# Fitting an antibody to a basic sheet and a leucine-tipped loop

This site asks a binder to handle two kinds of chemistry at once. Its strands mix long, positively charged side chains with hydrophobic ones, while the neighbouring loop offers leucines, an acidic residue and backbone groups that need partners if buried. The target is a secretion system C-terminal sorting domain-containing protein from unclassified Ignavibacteria, and the binder is an antibody Fv. All structures and binding effects here are computed, and none has been measured.

Target sequence: MQLPLFYFLSVSSDKLYQNYPNPFNPVTNIVYQIPRTGFVQIRVFDLLGSEVAILVNEFKTEGSYSINFDASNLPSGVYIYSLRVNDFVKNSKMTLLK

Starting antibody: VH: EVQLVESGGGLVQPGGSLRLSCAASGFTYPINAMHWVRQAPGKGLEWVAKIHTRVGSTYYADSVKGRFTISADTSKNTAYLQMNSLRAEDTAVYYCSRGSRRVDLGALAYWGQGTLVTVSS VL: DIQMTQSPSSLSASVGDRVTITCRASQDIDDYLAWYQQKPGKAPKLLIYSADNLQSGVPSRFSGSRSGTDFTLTISSLQPEDFATYYCQQLYDHDSWTFGQGTKVEIK

Numbering is sequential along each chain and follows no antibody scheme. Each mutant is compared with the parent sequence, meaning the best design up to that point.

## CDR-L3 on the strands, CDR-H3 on the loop

The first mutant, heavy-chain G106→R with light-chain Y92→F/D95→N, ranks far worse. In the parent, G106 makes a backbone hydrogen bond with target L48, Y92 lies along target V89, K90 and N91, and D95 forms salt bridges with target R43 and R84. Crowding at the glycine or loss of the acid could be responsible, but the mutant has no reliable pose to inspect.

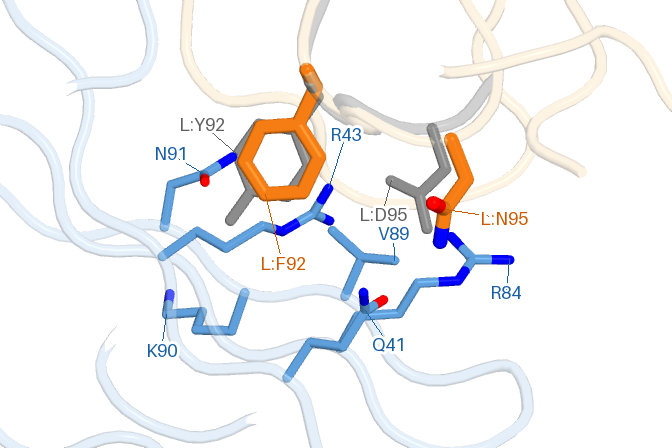
Light-chain Y92→F/D95→N laid onto the parent's pose near target R43, R84 and N91, with old side chains gray, new ones orange and target residues blue. These views use one predicted model apiece and draw its polar contacts as dashes; the description keeps to bonds found in a majority of the models.

With heavy-chain R101→M and light-chain Y92→Q, the modelled interaction gets much weaker. R101 had rested against target L48, which methionine could plausibly do too, whereas glutamine cannot reproduce the flat ring of Y92. That makes the tyrosine swap the likelier cause, though the mutant's placement is too uncertain to confirm it.

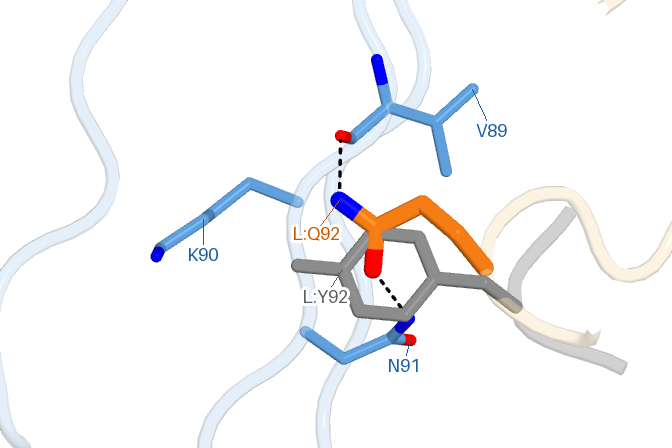
Light-chain Y92→Q beside target V89, K90 and N91.

Heavy-chain Y59→R/L105→V plus light-chain Y32→S comes out far behind in the prediction. In the parent, Y59 hydrogen-bonds to target R43 and E51, the L105 backbone pairs with target L47, and Y32 leans on target I80 and N91. An arginine beside R43 could be repelled, but no dependable complex emerges to test that idea.

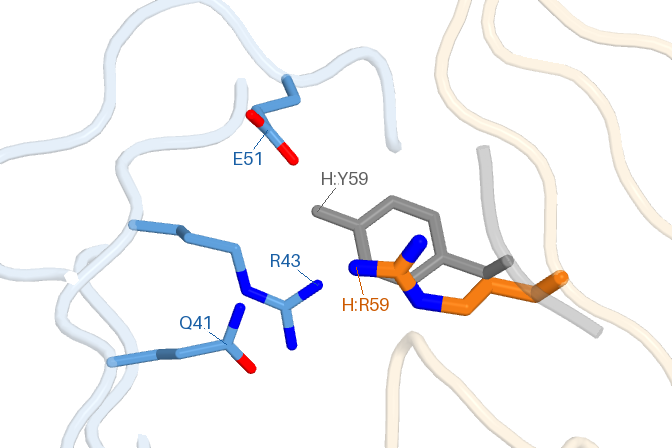
Heavy-chain Y59→R with target Q41, R43 and E51.

Predicted binding is sharply reduced by heavy-chain D104→P with light-chain Y92→K/D93→S. D104 only grazes target L47, but D93 has a salt bridge with target R84. The light-chain swaps remove both a ring and an acid while adding positive charge near a basic surface, a plausible mismatch. Again the binding arrangement is unresolved.

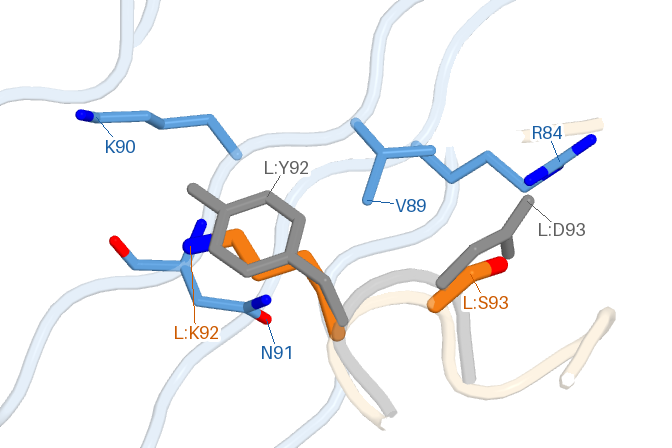
Light-chain Y92→K/D93→S laid onto the parent's pose near target R84, V89, K90 and N91.

Next comes heavy-chain V103→P/L105→F with light-chain Y92→F, which ranks worse. P103 now sits against target L47, and F105 reaches target I80 while keeping its backbone bond. F92 keeps the tyrosine's packing but loses the hydroxyl's bond to the target N91 backbone, and light-chain D95 stops packing on target R84. The added hydrophobic contact apparently fails to cover the losses.

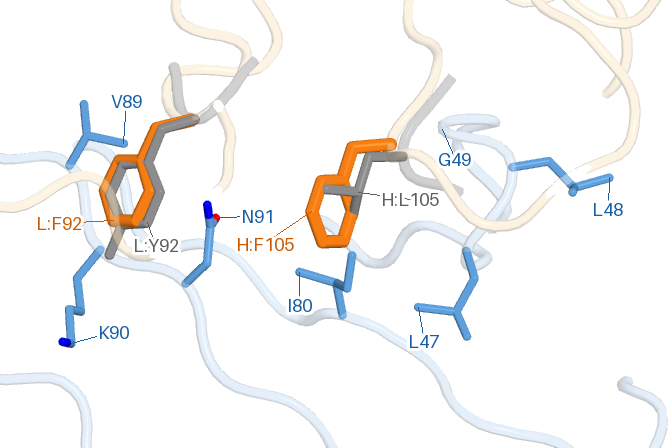
Light-chain Y92→F and heavy-chain L105→F among target L47, I80, V89, K90 and N91.

## CDR-L1 near I80, CDR-H2 near E51

Light-chain Y32→G alone leaves predicted binding essentially unchanged, so the parent stays. The ring's contacts with target I80 and N91 disappear, as does the hydrogen bond from light-chain H94 to N91. An aromatic residue can evidently touch the target without contributing much overall.

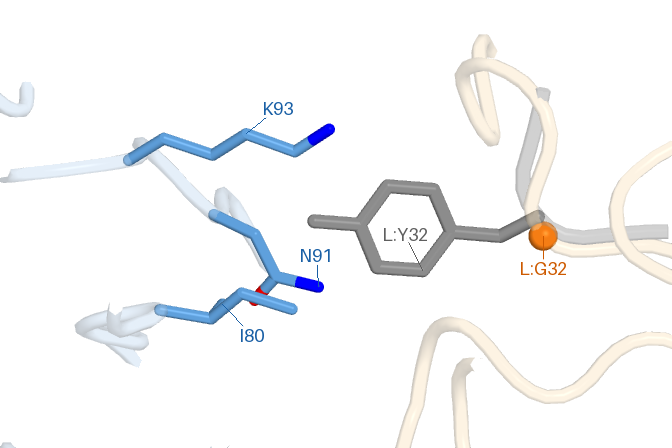
Light-chain Y32→G near target I80, N91 and K93.

Heavy-chain H52→N also ranks about level with the parent and is not kept. Histidine contacts target F45, S50 and E51 and hydrogen-bonds to the E51 backbone, while asparagine only rests against E51. Losing so much at no clear cost suggests that histidine is an imperfect fit.

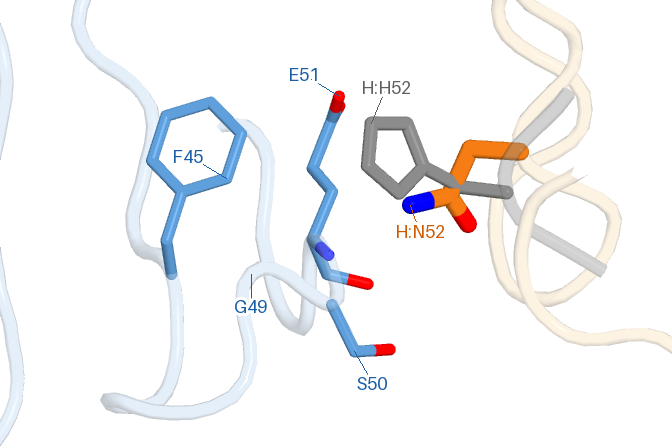
Heavy-chain H52→N beside target F45, S50 and E51.

The heavy-chain combination S57→N/S100→H/L105→I is predicted to weaken binding greatly. In the parent, S57 hydrogen-bonds to target E51, S100 skims target L48, and L105 pairs with the target L47 backbone. Larger side chains or branching next to the backbone might disturb these close approaches, but there is no trustworthy pose to show how.

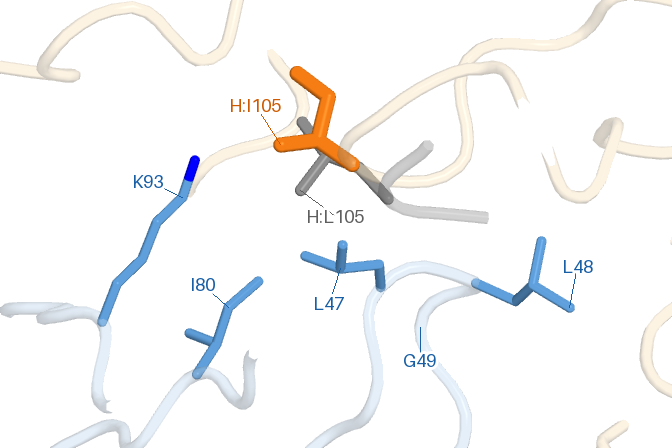
Heavy-chain L105→I near target L47, L48 and I80.

With heavy-chain H52→S, the modelled interaction gets stronger, and this mutant becomes the parent sequence. Serine gives up target F45 but keeps the E51 backbone bond that asparagine lost. Nearby, heavy-chain A33 meets target S50, while heavy-chain K50 and G106 gain hydrogen bonds to the backbones of target G49 and L47, respectively. A smaller residue that still makes the bond probably lets the target loop settle closer.

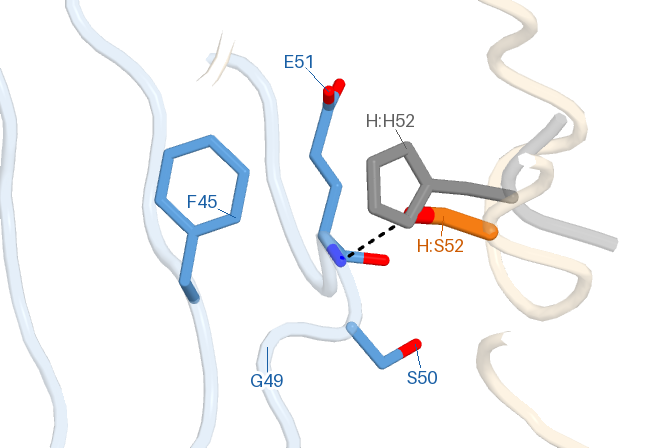
Heavy-chain H52→S with target F45, G49, S50 and E51.

## Around R43, R84 and N91

Heavy-chain Y29→H with light-chain D93→L falls far behind in the prediction. H29 loses the tyrosine's contact with target L48, and L93 exchanges the salt bridge with target R84 for packing on V89. Light-chain D95 also loses its bridge to target R43, although light-chain Y92 gains a bond to the V89 backbone. Weaker charge pairing is a reasonable explanation, but the heavy-chain swap may share the blame.

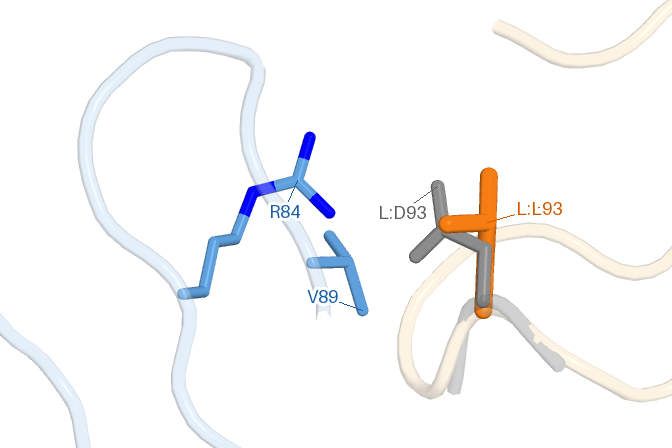
Light-chain D93→L beside target R84 and V89.

Pairing heavy-chain G99→A with light-chain D95→W improves predicted binding, and both swaps carry forward. A99, like the glycine, only brushes target L48 here. W95 gives up the salt bridges but spreads over target Q41, R43, S82 and R84 and hydrogen-bonds to Q41, while heavy-chain S57 picks up a bond to R43. Arginines offer flat surfaces as well as charge, which suits an indole ring. Tryptophan is thus the likelier contributor, though it is not tested alone.

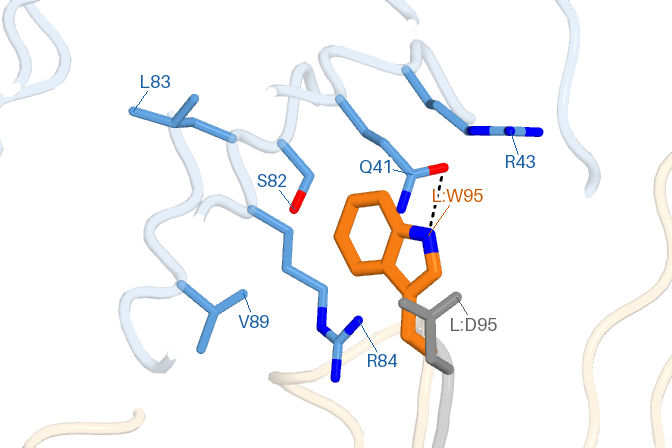
Light-chain D95→W with target Q41, R43, S82 and R84.

For heavy-chain S52→D/S57→T with light-chain Y92→F, predicted binding is reduced. D52 retains the backbone bond to target E51 but puts a negative charge close to that glutamate, while T57 preserves serine's hydrogen bonds. Both the Y92 hydroxyl and light-chain H94 lose their bonds to target N91. Repulsion and lost hydrogen bonding could each outweigh a new bond from heavy-chain R54 to target S50.

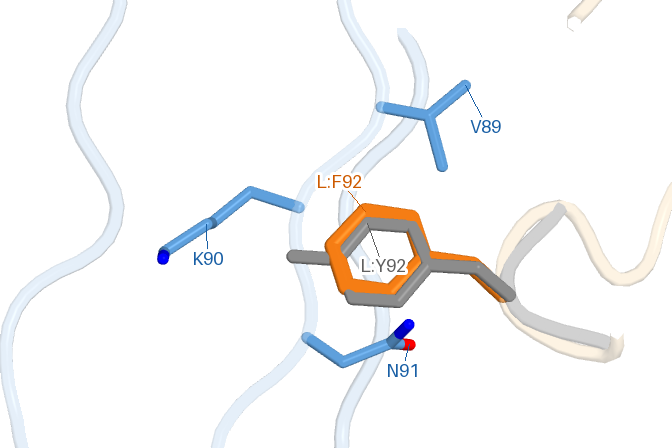
Light-chain Y92→F alongside target V89, K90 and N91.

The light-chain mutant Q27→E/Y92→F/H94→G ranks much worse. Position 27 loses its faint contact with target V89, G94 no longer covers target F45, and F92 shifts from target V89 and K90 toward I80 and S92. Light-chain D30 gains a salt bridge with target K93, but heavy-chain L105 loses its backbone bond to target L47. The binder seems to slide, suggesting that Y92 and H94 help position it.

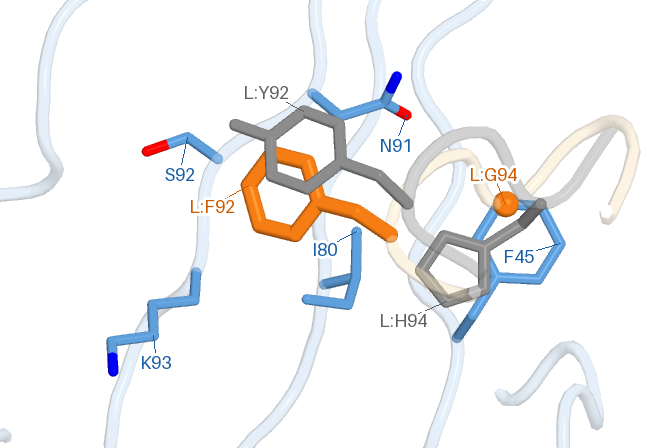
Light-chain Y92→F/H94→G near target F45, I80, N91 and S92, with the parent laid onto the mutant's pose.

## The loop from L47 to E51 and its neighbouring strands

Heavy-chain S100→D/L105→S/L108→F comes out ahead in the prediction and becomes the parent sequence. D100 still just skims target L48, S105 loses leucine's backbone bond to target L47, and position 108 stays out of steady contact. Heavy-chain D104 now packs against L47 and light-chain W97 against target G49, while light-chain Y32 and H94 lose contacts with target N91. These exchanges do not clearly explain the gain, which may come from a reshaped CDR-H3.

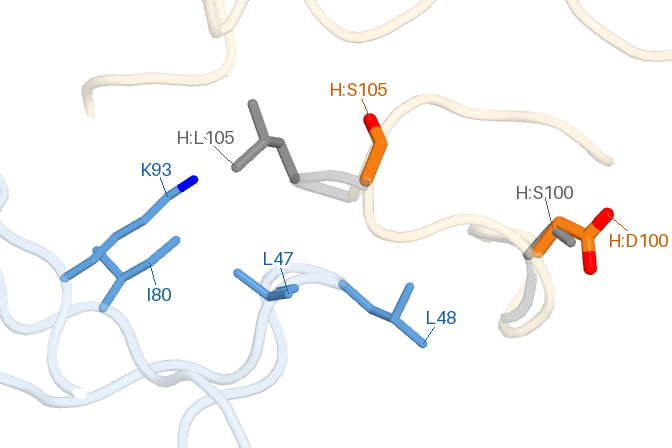
Heavy-chain L105→S/S100→D near target L47, L48 and I80.

The modelled interaction gets far weaker with heavy-chain S57→G/D104→L. Glycine has no hydroxyl to bond with target R43 and E51, and L104, although more hydrophobic, makes less contact with target L47 than aspartate did. Light-chain W97 also leaves target G49. New contacts with target I54 and L83 apparently cannot compensate.

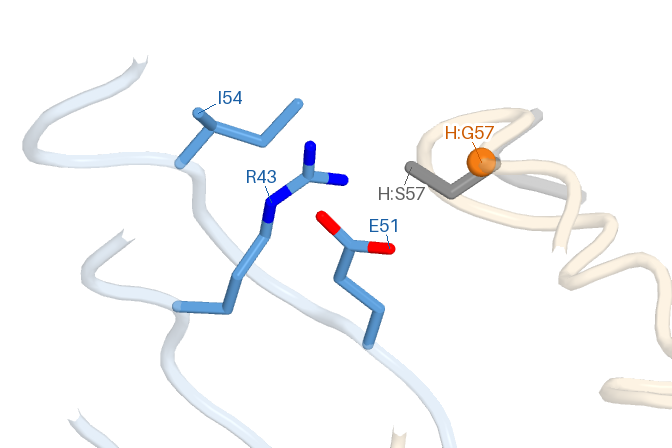
Heavy-chain S57→G with target R43, E51 and I54.

Predicted binding is about unchanged for heavy-chain R54→S/R101→K, so neither swap is kept. S54 trades arginine's salt bridge with target D46 and packing on V52 for a bond to the target E51 backbone. K101 rests more fully on target L48, and light-chain Y32 reaches target K93. Either the salt bridge matters little or these gains offset it.

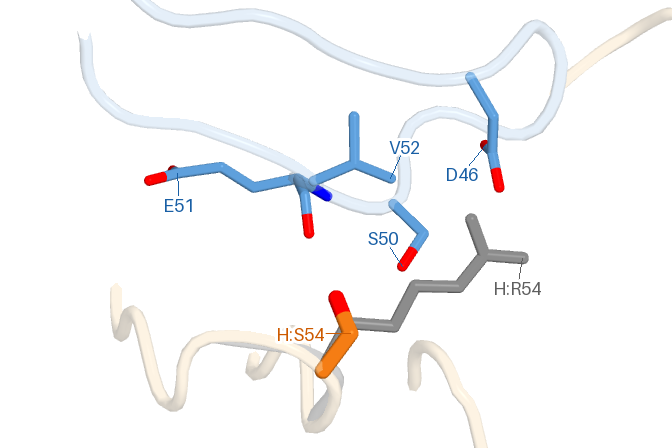
Heavy-chain R54→S beside target D46, E51 and V52.

Light-chain Y92→D/H94→F/W95→D is predicted to weaken binding severely. The parent's Y92 covers target V89, K90 and N91, H94 sits on target F45, and W95 lies across the target arginines. The mutant has no credible pose, but the result suggests that extra acids cannot simply replace broad rings, even on a basic surface.

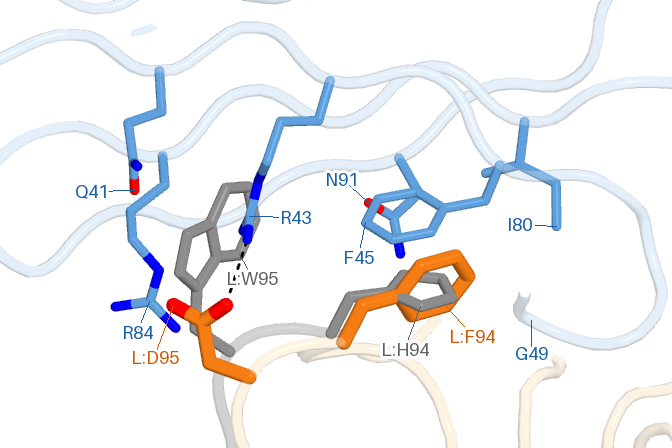
Light-chain W95→D/H94→F among target Q41, R43, F45 and R84.

Heavy-chain R54→L/V55→K ranks about the same as the parent, which stays in place. Both new residues pack on target V52, but position 54 loses its salt bridge with target D46 and position 55 its contact with target E51. Heavy-chain A33 and S57 also lose contacts with target S50 and R43, respectively. This edge of the interface appears tolerant.

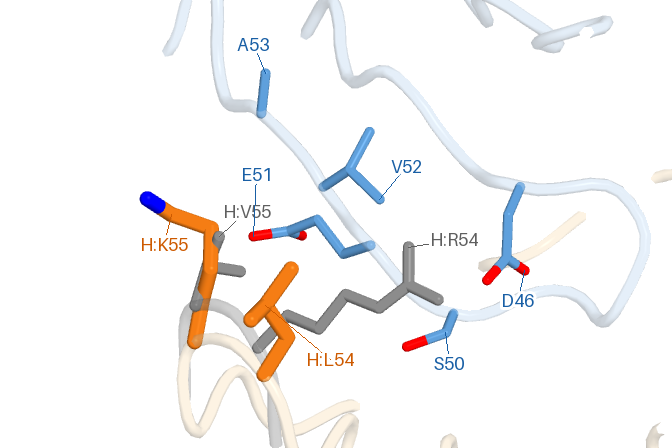
Heavy-chain R54→L/V55→K near target D46, E51 and V52.

## The whole interface

The best design carries heavy-chain H52→S/G99→A/S100→D/L105→S/L108→F and light-chain D95→W. It ranks far better than the starting antibody and has a confidently predicted interface.

Final antibody: VH: EVQLVESGGGLVQPGGSLRLSCAASGFTYPINAMHWVRQAPGKGLEWVAKISTRVGSTYYADSVKGRFTISADTSKNTAYLQMNSLRAEDTAVYYCSRADRRVDSGAFAYWGQGTLVTVSS VL: DIQMTQSPSSLSASVGDRVTITCRASQDIDDYLAWYQQKPGKAPKLLIYSADNLQSGVPSRFSGSRSGTDFTLTISSLQPEDFATYYCQQLYDHWSWTFGQGTKVEIK

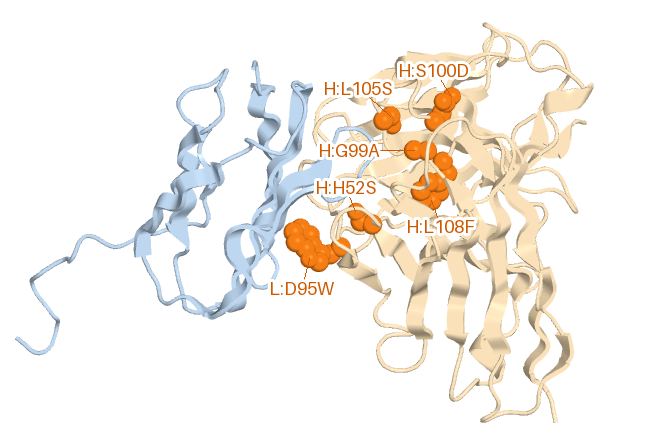
The final complex, with the target pale blue, the binder pale orange and side chains that differ from the start as orange spheres.

On the strands, the predictions favor broad rings with well-placed polar groups. Light-chain W95 covers target Q41, R43 and R84, light-chain D93 supplies an acid for R84, and light-chain H94 sits on target F45. Light-chain Y92 packs along target V89 to N91 and bonds to the N91 backbone. Every mutant replacing that tyrosine ranks worse, although each also carries other swaps.

At the target loop, the predictions favor small residues that allow close backbone contact. Heavy-chain S52, the only gain isolated by a single swap, bonds to the target E51 backbone. Heavy-chain G106 pairs with target L47, and heavy-chain A99 packs on target L48 in the final model. The hydroxyls of heavy-chain S57 and Y59 link target R43 and E51, whereas light-chain position 32 and heavy-chain positions 54 and 55 look more flexible in what they accept.

With the caution that the evidence comes from combined swaps, the predictions argue against an acid beside target E51, added positive charge facing the target arginines, and stripping rings or hydrogen-bonding groups from CDR-L3 and CDR-H2 without making up for their contacts.